# Reading a nanobody's interface with a cupin barrel protein

The target is a Cupin 2 conserved barrel domain-containing protein from Pseudomonadota, and the binder is a 121-residue nanobody. All structures and outcomes here are model predictions, so experiments might tell a different story.

Target sequence: MSAAPGPHRFDDVRVILAPNGTATTKAITPNFYAELDGEFNNFEGHILVMAHSFSEDWGMWEMHPMGDEIVVLQEGDVDFVLWRDGAEAVLNIQEPGSYVVVPQGVWHTARPHKKTSMIFFTPGQGTRNEATPG

Starting nanobody: QVQLVESGGGSVQAGGSLRLSCAASGYTDGILLMAWFRQAPGKGDERVAVINVDSGSTNYADSVKGRFTISQDNAKNTVYLQMNSLKPEDTALYYCASSDHIHGPSDYDNWGQGTQVTVSS

Computed backbone of the complex, before any changes:
């Protein structure tokens, strides 16, 4: 048995999906991210499911080389920005339940118009963060 | 646990320069990002600079771009904020933060106590 089924809140507990679809709940601690590679086979083929709230532009661009990311709006108003063909492709998201599929290898960032909360399904293996896309 | 200690704050006339330091100690191997924030009287927190400690990539708030530079000393887990052409509106408590997570810097795991910068006209 991998964990009690819940109910859980993303404020307290996140989910890791293994390549075979097995879900493991993992409590949020100061070392949460540092523990993922050791606990989950260098995060090979795994998906991190979490909620994150933010009111400021992300300070970096992100890229996930090992899979597609799904980002779902819970509430807020945000410009979700993809770097495609050498230019910014801005996707404004305002309707709760709306989502974006970020293709593998695509640099992206977020620029909120107000406090925004989203749920992320992130293929975390090999994720990079840089000040500029590319 | 990571501990962050700032130093280098003080008073300076407008147009002057200061260099702040933030020393990280404890369990520092997991740190991905280091950032400088400031809080001016009566205002919310502002992230003024951030650095990816592995790649050296940096980003700045528009309000300080061209005047402030974030840099690091990898051997010591120390980041610096070089502040040039200071203005009275730069007066604030400056503090550093560290993060090992993705999805932007709004979720910082560790915070310093801060160092006061006062810029007189």
């Amino acid at each position: 048995m991998s964990a009690a089924p819940g109910p859980h809140r993303f404020d307290d507990v996140r989910v890791i999906l293994a390549p075979n679809g097995t879900a493991t709940t993992k409590a949020i601690t100061p070392n949460f991210y540092a523990e993922l590679d050791g606990e989950f086979n260098n995060f090979e083929g795994h998906i991190l499911v979490m909620a994150h709230s933010f009111s400021e532009d992300w300070g970096m661009w992100e890229m996930h080389p090992m899979g597609d990311e799904i980002v779902v709006l819970q509430e807020g108003d945000v410009d979700f920005v993809l770097w495609r063909d050498g230019a910014e492709a801005v996707l404004n998201i305002q309707e709760p339940g709306s989502y974006v599929v970020v293709p593998q290898g695509v640099w992206h960032t977020a620029r909120p118009h107000k406090k925004t909360s989203m749920i992320f399904f992130t293929p975390g293996q090999g994720t990079r963060n840089e000040a500029t896309p590319g | 646990q990571v501990q962050l200690v700032e130093s280098g704050g003080g008073s300076v006339q407008a147009g002057g320069s200061l260099r702040l330091s933030c020393a990280a100690s404890g369990y520092t191997d997991g740190i991905l990002l280091m950032a400088w924030f400031r809080q001016a009287p009566g205002k919310g927190d502002e992230r003024v600079a951030v650095i990816n400690v592995d790649s050296g990539s940096t980003n700045y708030a528009d309000s300080v771009k061209g005047r402030f530079t974030i840099s690091q000393d990898n051997a010591k887990n120390t980041v610096y904020l070089q502040m040039n052409s200071l203005k009275p509106e730069d007066t604030a408590l400056y503090y550093c933060a560290s993060s090992d997570h993705i999805h932007g810097p709004s979720d910082y795991d560790n915070w310093g106590q801060g160092t006061q910068v006062t810029v007189s006209s």

Residues are numbered sequentially along each chain, without an antibody numbering scheme.

In the starting design, CDR1 rests against the target's M60 and N129, while framework residue R47 hydrogen-bonds to the target's D57 backbone. CDR2 packs and hydrogen-bonds along two target segments, G59–M60 and N129–A131. In CDR3, D100, P105 and D107 lie against the target's Y33, W58 and H52, respectively.

Each trial makes a substitution in the template, meaning the best design so far, and is judged against it.

## Trial 1: S55D

Problem: How does S55D, in CDR2, change predicted binding?

Solution: It erodes it. In the template, the S55 hydroxyl hydrogen-bonds to the target's E130. The variant has no reliable pose to inspect, but aspartate would probably replace a hydrogen-bond donor with a repelling negative charge. S55 stays.

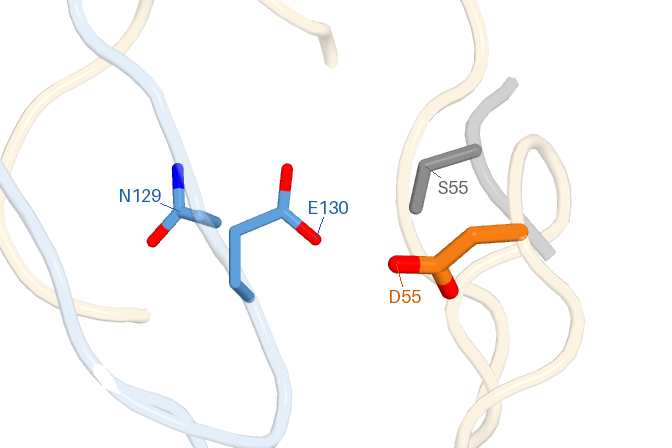
S55D near the target's N129 and E130, with the old side chain gray, the new one orange and target residues blue. Here and below, any dashes link polar atoms that lie close in one sampled model; a bond that most other predictions lack is treated as absent in the text.

## Trial 2: S55T

Problem: Does S55T hurt predicted binding?

Solution: Yes, it does. Threonine retains the hydroxyl that serine offers the target's E130 and adds a methyl group. This variant cannot be placed with confidence either, leaving the cause unclear. The template is unchanged.

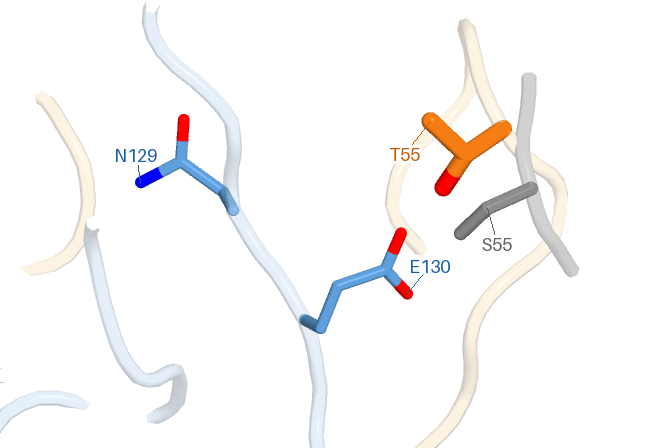
S55T beside the target's N129 and E130.

## Trial 3: D100E

Problem: What is the effect of D100E, in CDR3?

Solution: It is favourable: predicted binding improves. Both side chains pack against the target's Y33, and the binder's S57 gains a hydrogen bond to the target's A131 backbone. The longer glutamate may let the nanobody settle differently, though the local contacts do not explain the gain. E100 joins the template.

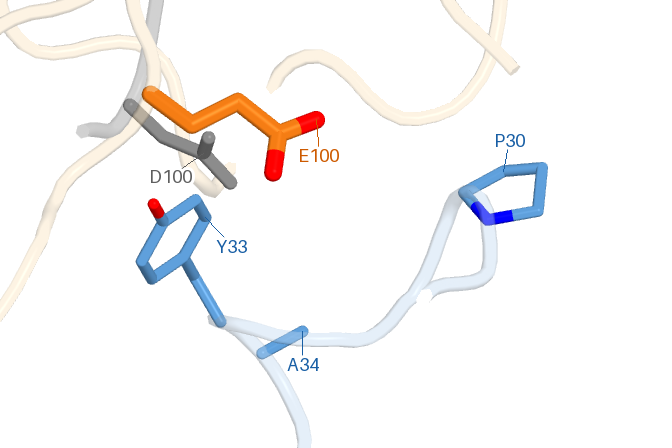
D100E with the target's P30, Y33 and A34.

## Trial 4: H101S

Problem: What does H101S, in CDR3, do to binding?

Solution: It is predicted to boost it. Histidine only grazes the target's Y33, whereas serine packs against it and forms a hydrogen bond. A small polar side chain seems able to approach the tyrosine more closely than a ring can. S101 is carried forward.

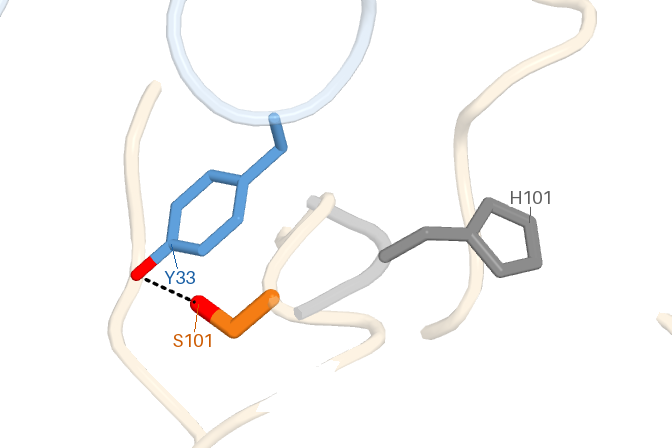
H101S next to the target's Y33.

## Trial 5: S55T

Problem: With E100 and S101 in place, does S55T hurt binding?

Solution: Yes, predicted binding falls. This time there is a pose to read: threonine preserves the hydrogen bond to the target's E130 and also packs against it. Those contacts do not account for the loss, and they show that more contact need not mean a better design. Serine remains.

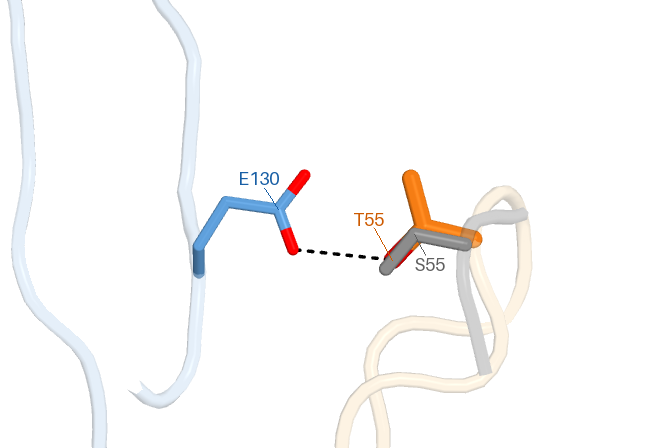
S55T alongside the target's E130.

## Trial 6: D107E

Problem: How would you characterise D107E, in CDR3?

Solution: It is favourable, with stronger predicted binding. Aspartate packs against the target's H52. Glutamate instead forms a salt bridge with the target's R14 and both hydrogen-bonds to and packs against Y33.

These interactions apparently outweigh the losses: the binder's E100 leaves the target's Y33, and S106 drops a hydrogen bond to the target's E62. The template takes E107.

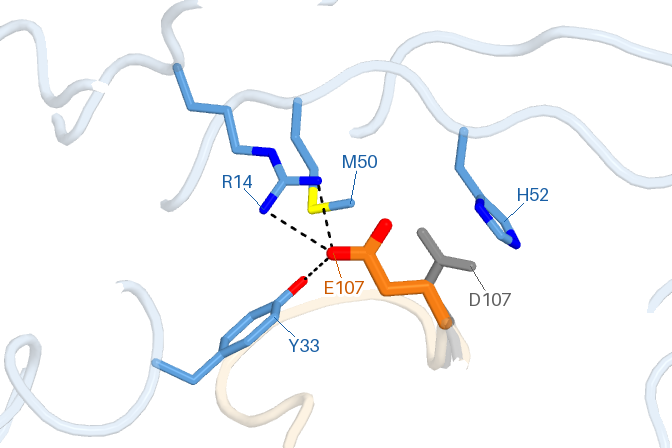
D107E among the target's R14, Y33, M50 and H52.

## Trial 7: D109R

Problem: How does D109R, in CDR3, change binding?

Solution: It strengthens binding in the model. Arginine keeps aspartate's packing against the target's Y33 and adds hydrogen bonds to the backbone of T29 and P30. Its long side chain ends in donors well suited to backbone carbonyls, which plausibly explains the gain. Although the binder's S106 loses a hydrogen bond to the target's N129, R109 is adopted.

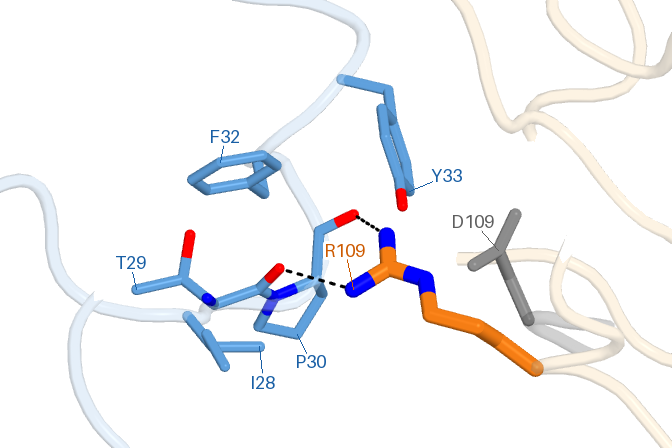
D109R with the target's I28, T29, P30, F32 and Y33.

## Trial 8: P105M

Problem: Does P105M, in CDR3, hurt binding?

Solution: Yes, the predicted loss is large. Proline now sits against the target's M50, H52 and F120. Methionine touches these and W58 too, but backbone hydrogen bonds from the binder's S106 to the target's H52, and from E46 to the target's E56, disappear.

New contacts elsewhere fail to compensate. Proline's compact, rigid ring may be what holds the loop in shape, and it stays.

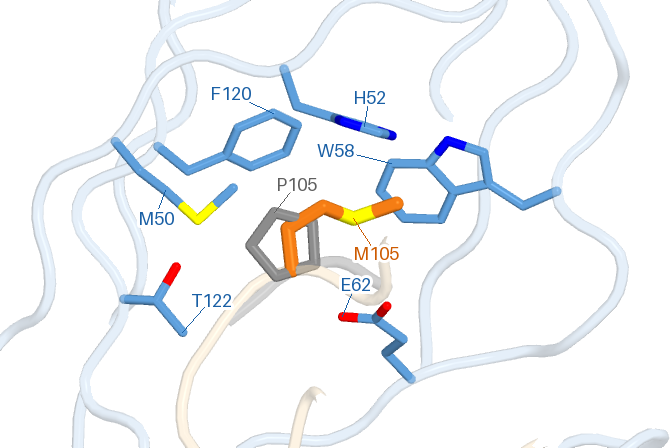
P105M amid the target's M50, H52, W58, E62, F120 and T122.

## Trial 9: S101H

Problem: What is the effect of S101H on the current template?

Solution: It is unfavourable: predicted binding suffers. Restoring histidine trades serine's hydrogen bond and packing with the target's Y33 for a glancing touch. The binder's S106 regains its bond to the target's N129, but that is not enough. The result agrees with trial 4, and S101 is retained.

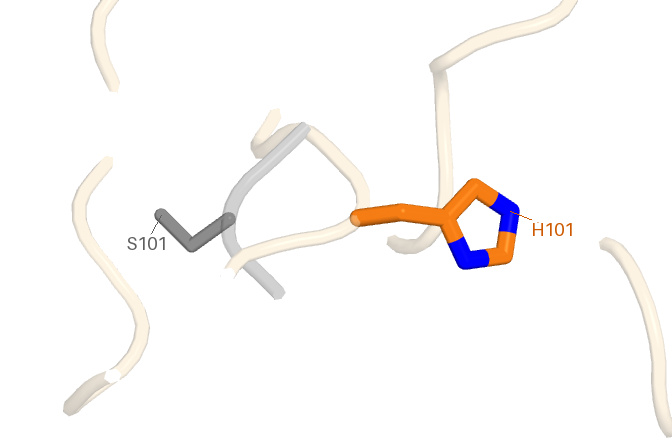
S101H, with the old binder laid onto the new pose and no target residue close enough to draw.

## Trial 10: E107F

Problem: What does E107F do to binding?

Solution: It sharply erodes predicted binding. Phenylalanine gives up glutamate's links to the target's R14 and Y33 and settles among M50, H52, W58 and F120. The binder's E46 and R47 also lose their backbone hydrogen bonds to the target's E56. Hydrophobic packing appears a poor exchange for those polar interactions, so E107 stays.

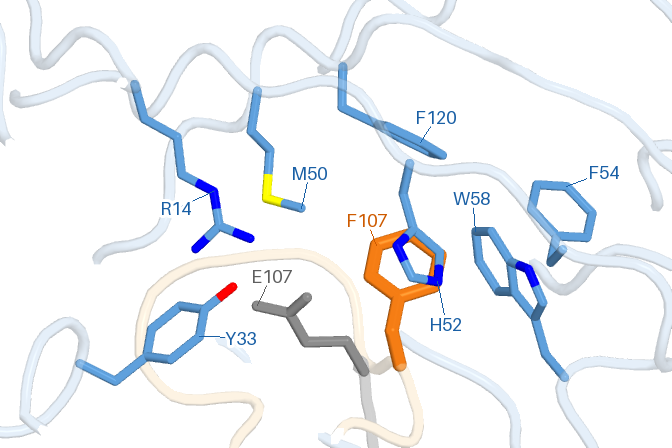
E107F with the target's R14, Y33, M50, H52, F54, W58 and F120.

## Trial 11: R109W

Problem: Does R109W hurt binding?

Solution: Yes, predicted binding is far worse. No trustworthy pose emerges, so any explanation is tentative. Tryptophan's bulky, rigid ring probably cannot reproduce arginine's hydrogen bonds to the target's T29 and P30 backbone. The template keeps R109.

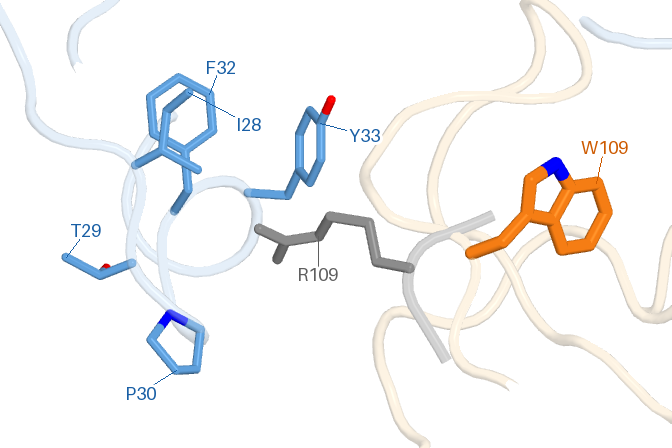
R109W, with the variant laid onto the earlier design's pose, near the target's I28, T29, P30, F32 and Y33.

## Trial 12: H103P

Problem: How would you characterise H103P, in CDR3?

Solution: It is unfavourable, with weaker predicted binding. Histidine packs against the target's L36, F43 and G124 and hydrogen-bonds to D37 and the G124 backbone. Proline keeps the packing and adds the target's L48, but makes neither bond.

The binder's S101 also lets go of the target's Y33, and R109 loses its bond to the target's P30. This site seems to reward polar groups as well as shape, and H103 remains.

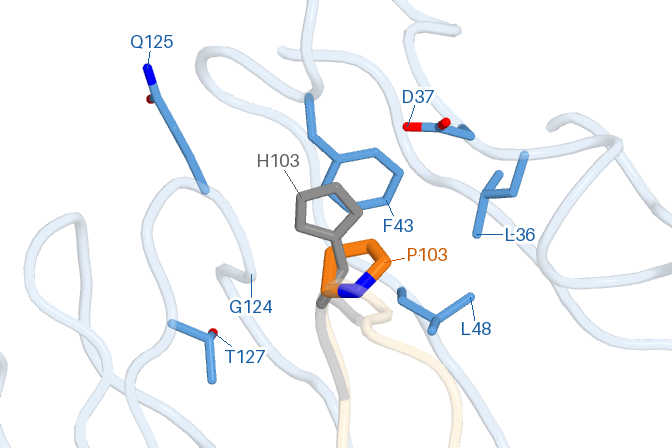
H103P surrounded by the target's L36, D37, F43, L48, G124, Q125 and T127.

## Trial 13: E107D

Problem: How does E107D change binding now that R109 is present?

Solution: It lowers predicted binding. Here aspartate makes the same kinds of contact as glutamate, including the salt bridge to the target's R14, so reach alone cannot explain the difference. However, the binder's S101 loses its hydrogen bond to the target's Y33. The shorter side chain may make these contacts at some cost to the surrounding loop. E107 is kept.

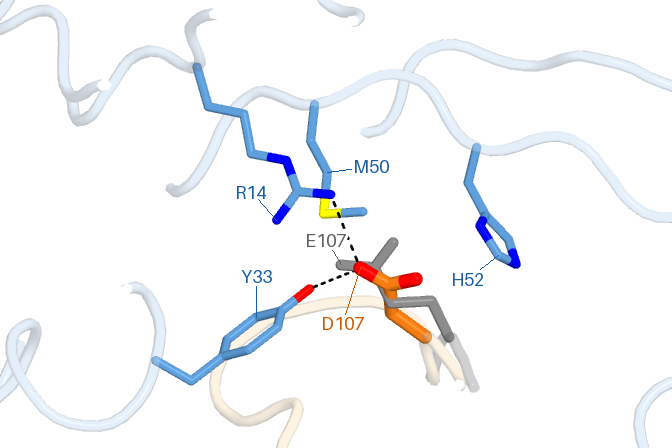
E107D near the target's R14, Y33, M50 and H52.

## Trial 14: G104D

Problem: Does G104D, in CDR3, hurt binding?

Solution: Yes, heavily, according to the prediction. Glycine just brushes the target's L48, E62 and T122. Aspartate packs against the target's H52, W58 and F120, hydrogen-bonds to W58 and makes a backbone bond to E62.

Meanwhile, the binder's H103 loses contact with the target's L36 and D37. Accommodating a charged side chain in this aromatic patch probably displaces the loop, so glycine stays.

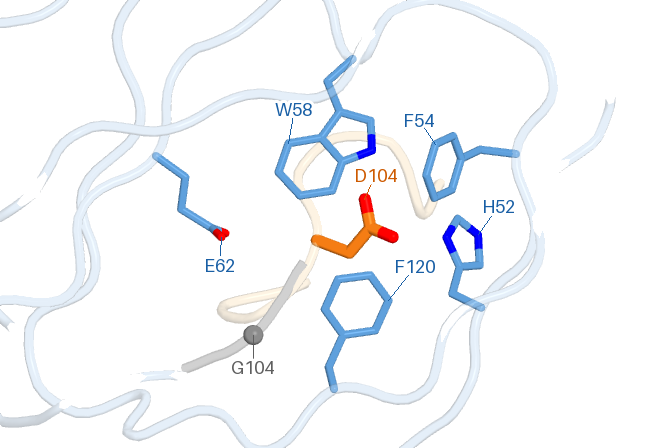
G104D, with the old binder laid onto the new pose, beside the target's H52, F54, W58, E62 and F120.

## Trial 15: I102V

Problem: What is the effect of I102V, in CDR3?

Solution: It is neutral: predicted binding is about the same. Both branched hydrophobic side chains pack against the target's Y33, suggesting that isoleucine's extra carbon contributes little. With no clear gain, the template keeps I102.

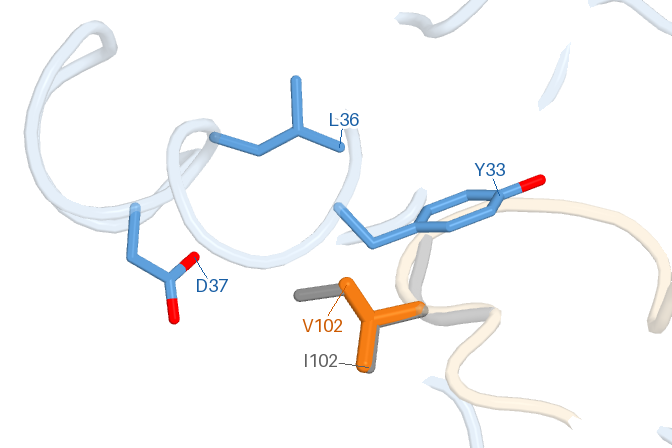
I102V by the target's Y33, L36 and D37.

## Trial 16: E107P

Problem: What does E107P do to binding?

Solution: It greatly weakens predicted binding. Proline packs against the target's H52, abandoning R14 and Y33. The binder's R109 now lies close to the target's R14, bringing like charges together, and backbone bonds to the target's E56 are lost. Glutamate may therefore serve both as an anchor and as a counterweight to nearby positive charge. It stays.

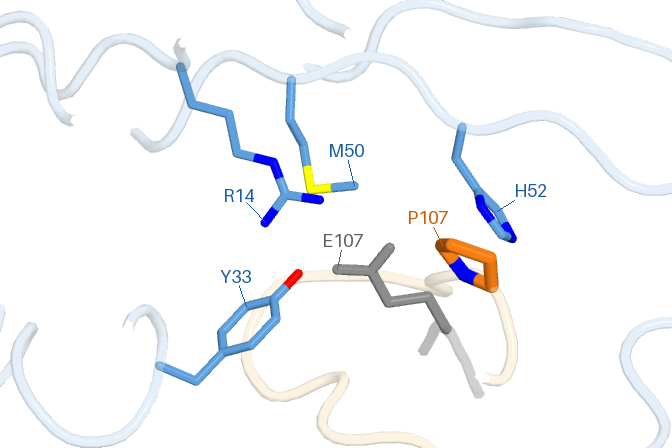
E107P with the target's R14, Y33, M50 and H52.

## Trial 17: S106K

Problem: Does S106K, in CDR3, hurt binding?

Solution: Yes, predicted binding declines. Lysine preserves serine's backbone hydrogen bonds to the target's H52 and E62, adds a salt bridge with E62 and packs against N129.

Farther away, the binder's E46 and R47 lose their backbone bonds to the target's E56, and V50 lifts off the target's G59. Fitting the long side chain may shift the whole nanobody. S106 is retained.

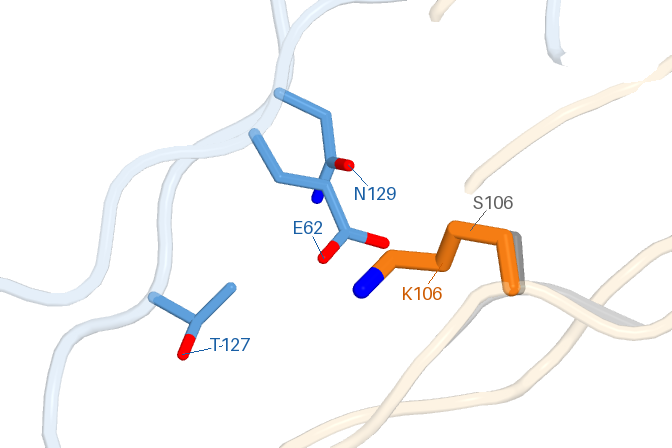
S106K near the target's E62, T127 and N129.

## The resulting design

The best design carries D100E, H101S, D107E and D109R, all in CDR3. Its interface is confidently modelled, and it is predicted to bind far better than the starting nanobody.

Final sequence: QVQLVESGGGSVQAGGSLRLSCAASGYTDGILLMAWFRQAPGKGDERVAVINVDSGSTNYADSVKGRFTISQDNAKNTVYLQMNSLKPEDTALYYCASSESIHGPSEYRNWGQGTQVTVSS

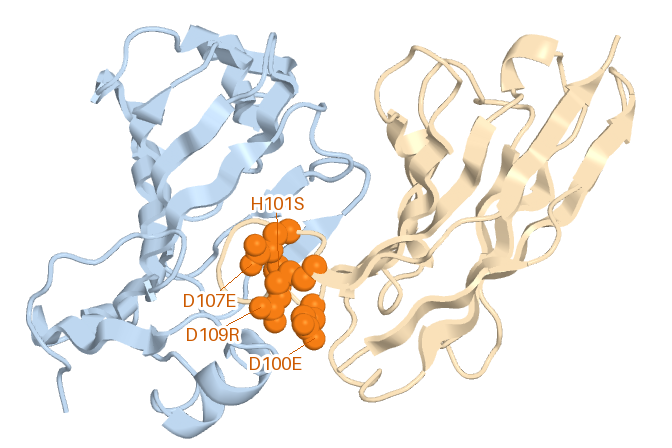
The final complex, with the target pale blue, the binder pale orange and side chains that differ from the start shown as orange spheres.

## What this target wants from a binder

The predictions favor a CDR3 gathered around the target's Y33, which binder positions 100, 101, 102, 107 and 109 all touch in the final design. They prefer glutamate at 100 and a small hydroxyl side chain at 101, while 102 accepts isoleucine or valine. Glutamate at 107 pairs with the target's R14, and arginine at 109 reaches the target's T29–P30 backbone.

In the middle of the loop, the favored residues are histidine at 103, for both packing and hydrogen bonding, followed by compact glycine, proline and serine at 104–106. Outside CDR3, serine is preferred at 55, facing the target's E130. The other CDR2 contacts and the framework's hold on the target's E56 and D57 complete the interface, though those binder positions are not varied here.

The predictions argue against added bulk at 104–106, aspartate or threonine at 55, proline at 103, loss of the acid at 107, and tryptophan at 109. Above all, they favor new contacts that fit with the existing ones, since several variants touch more of the target locally and still fare worse.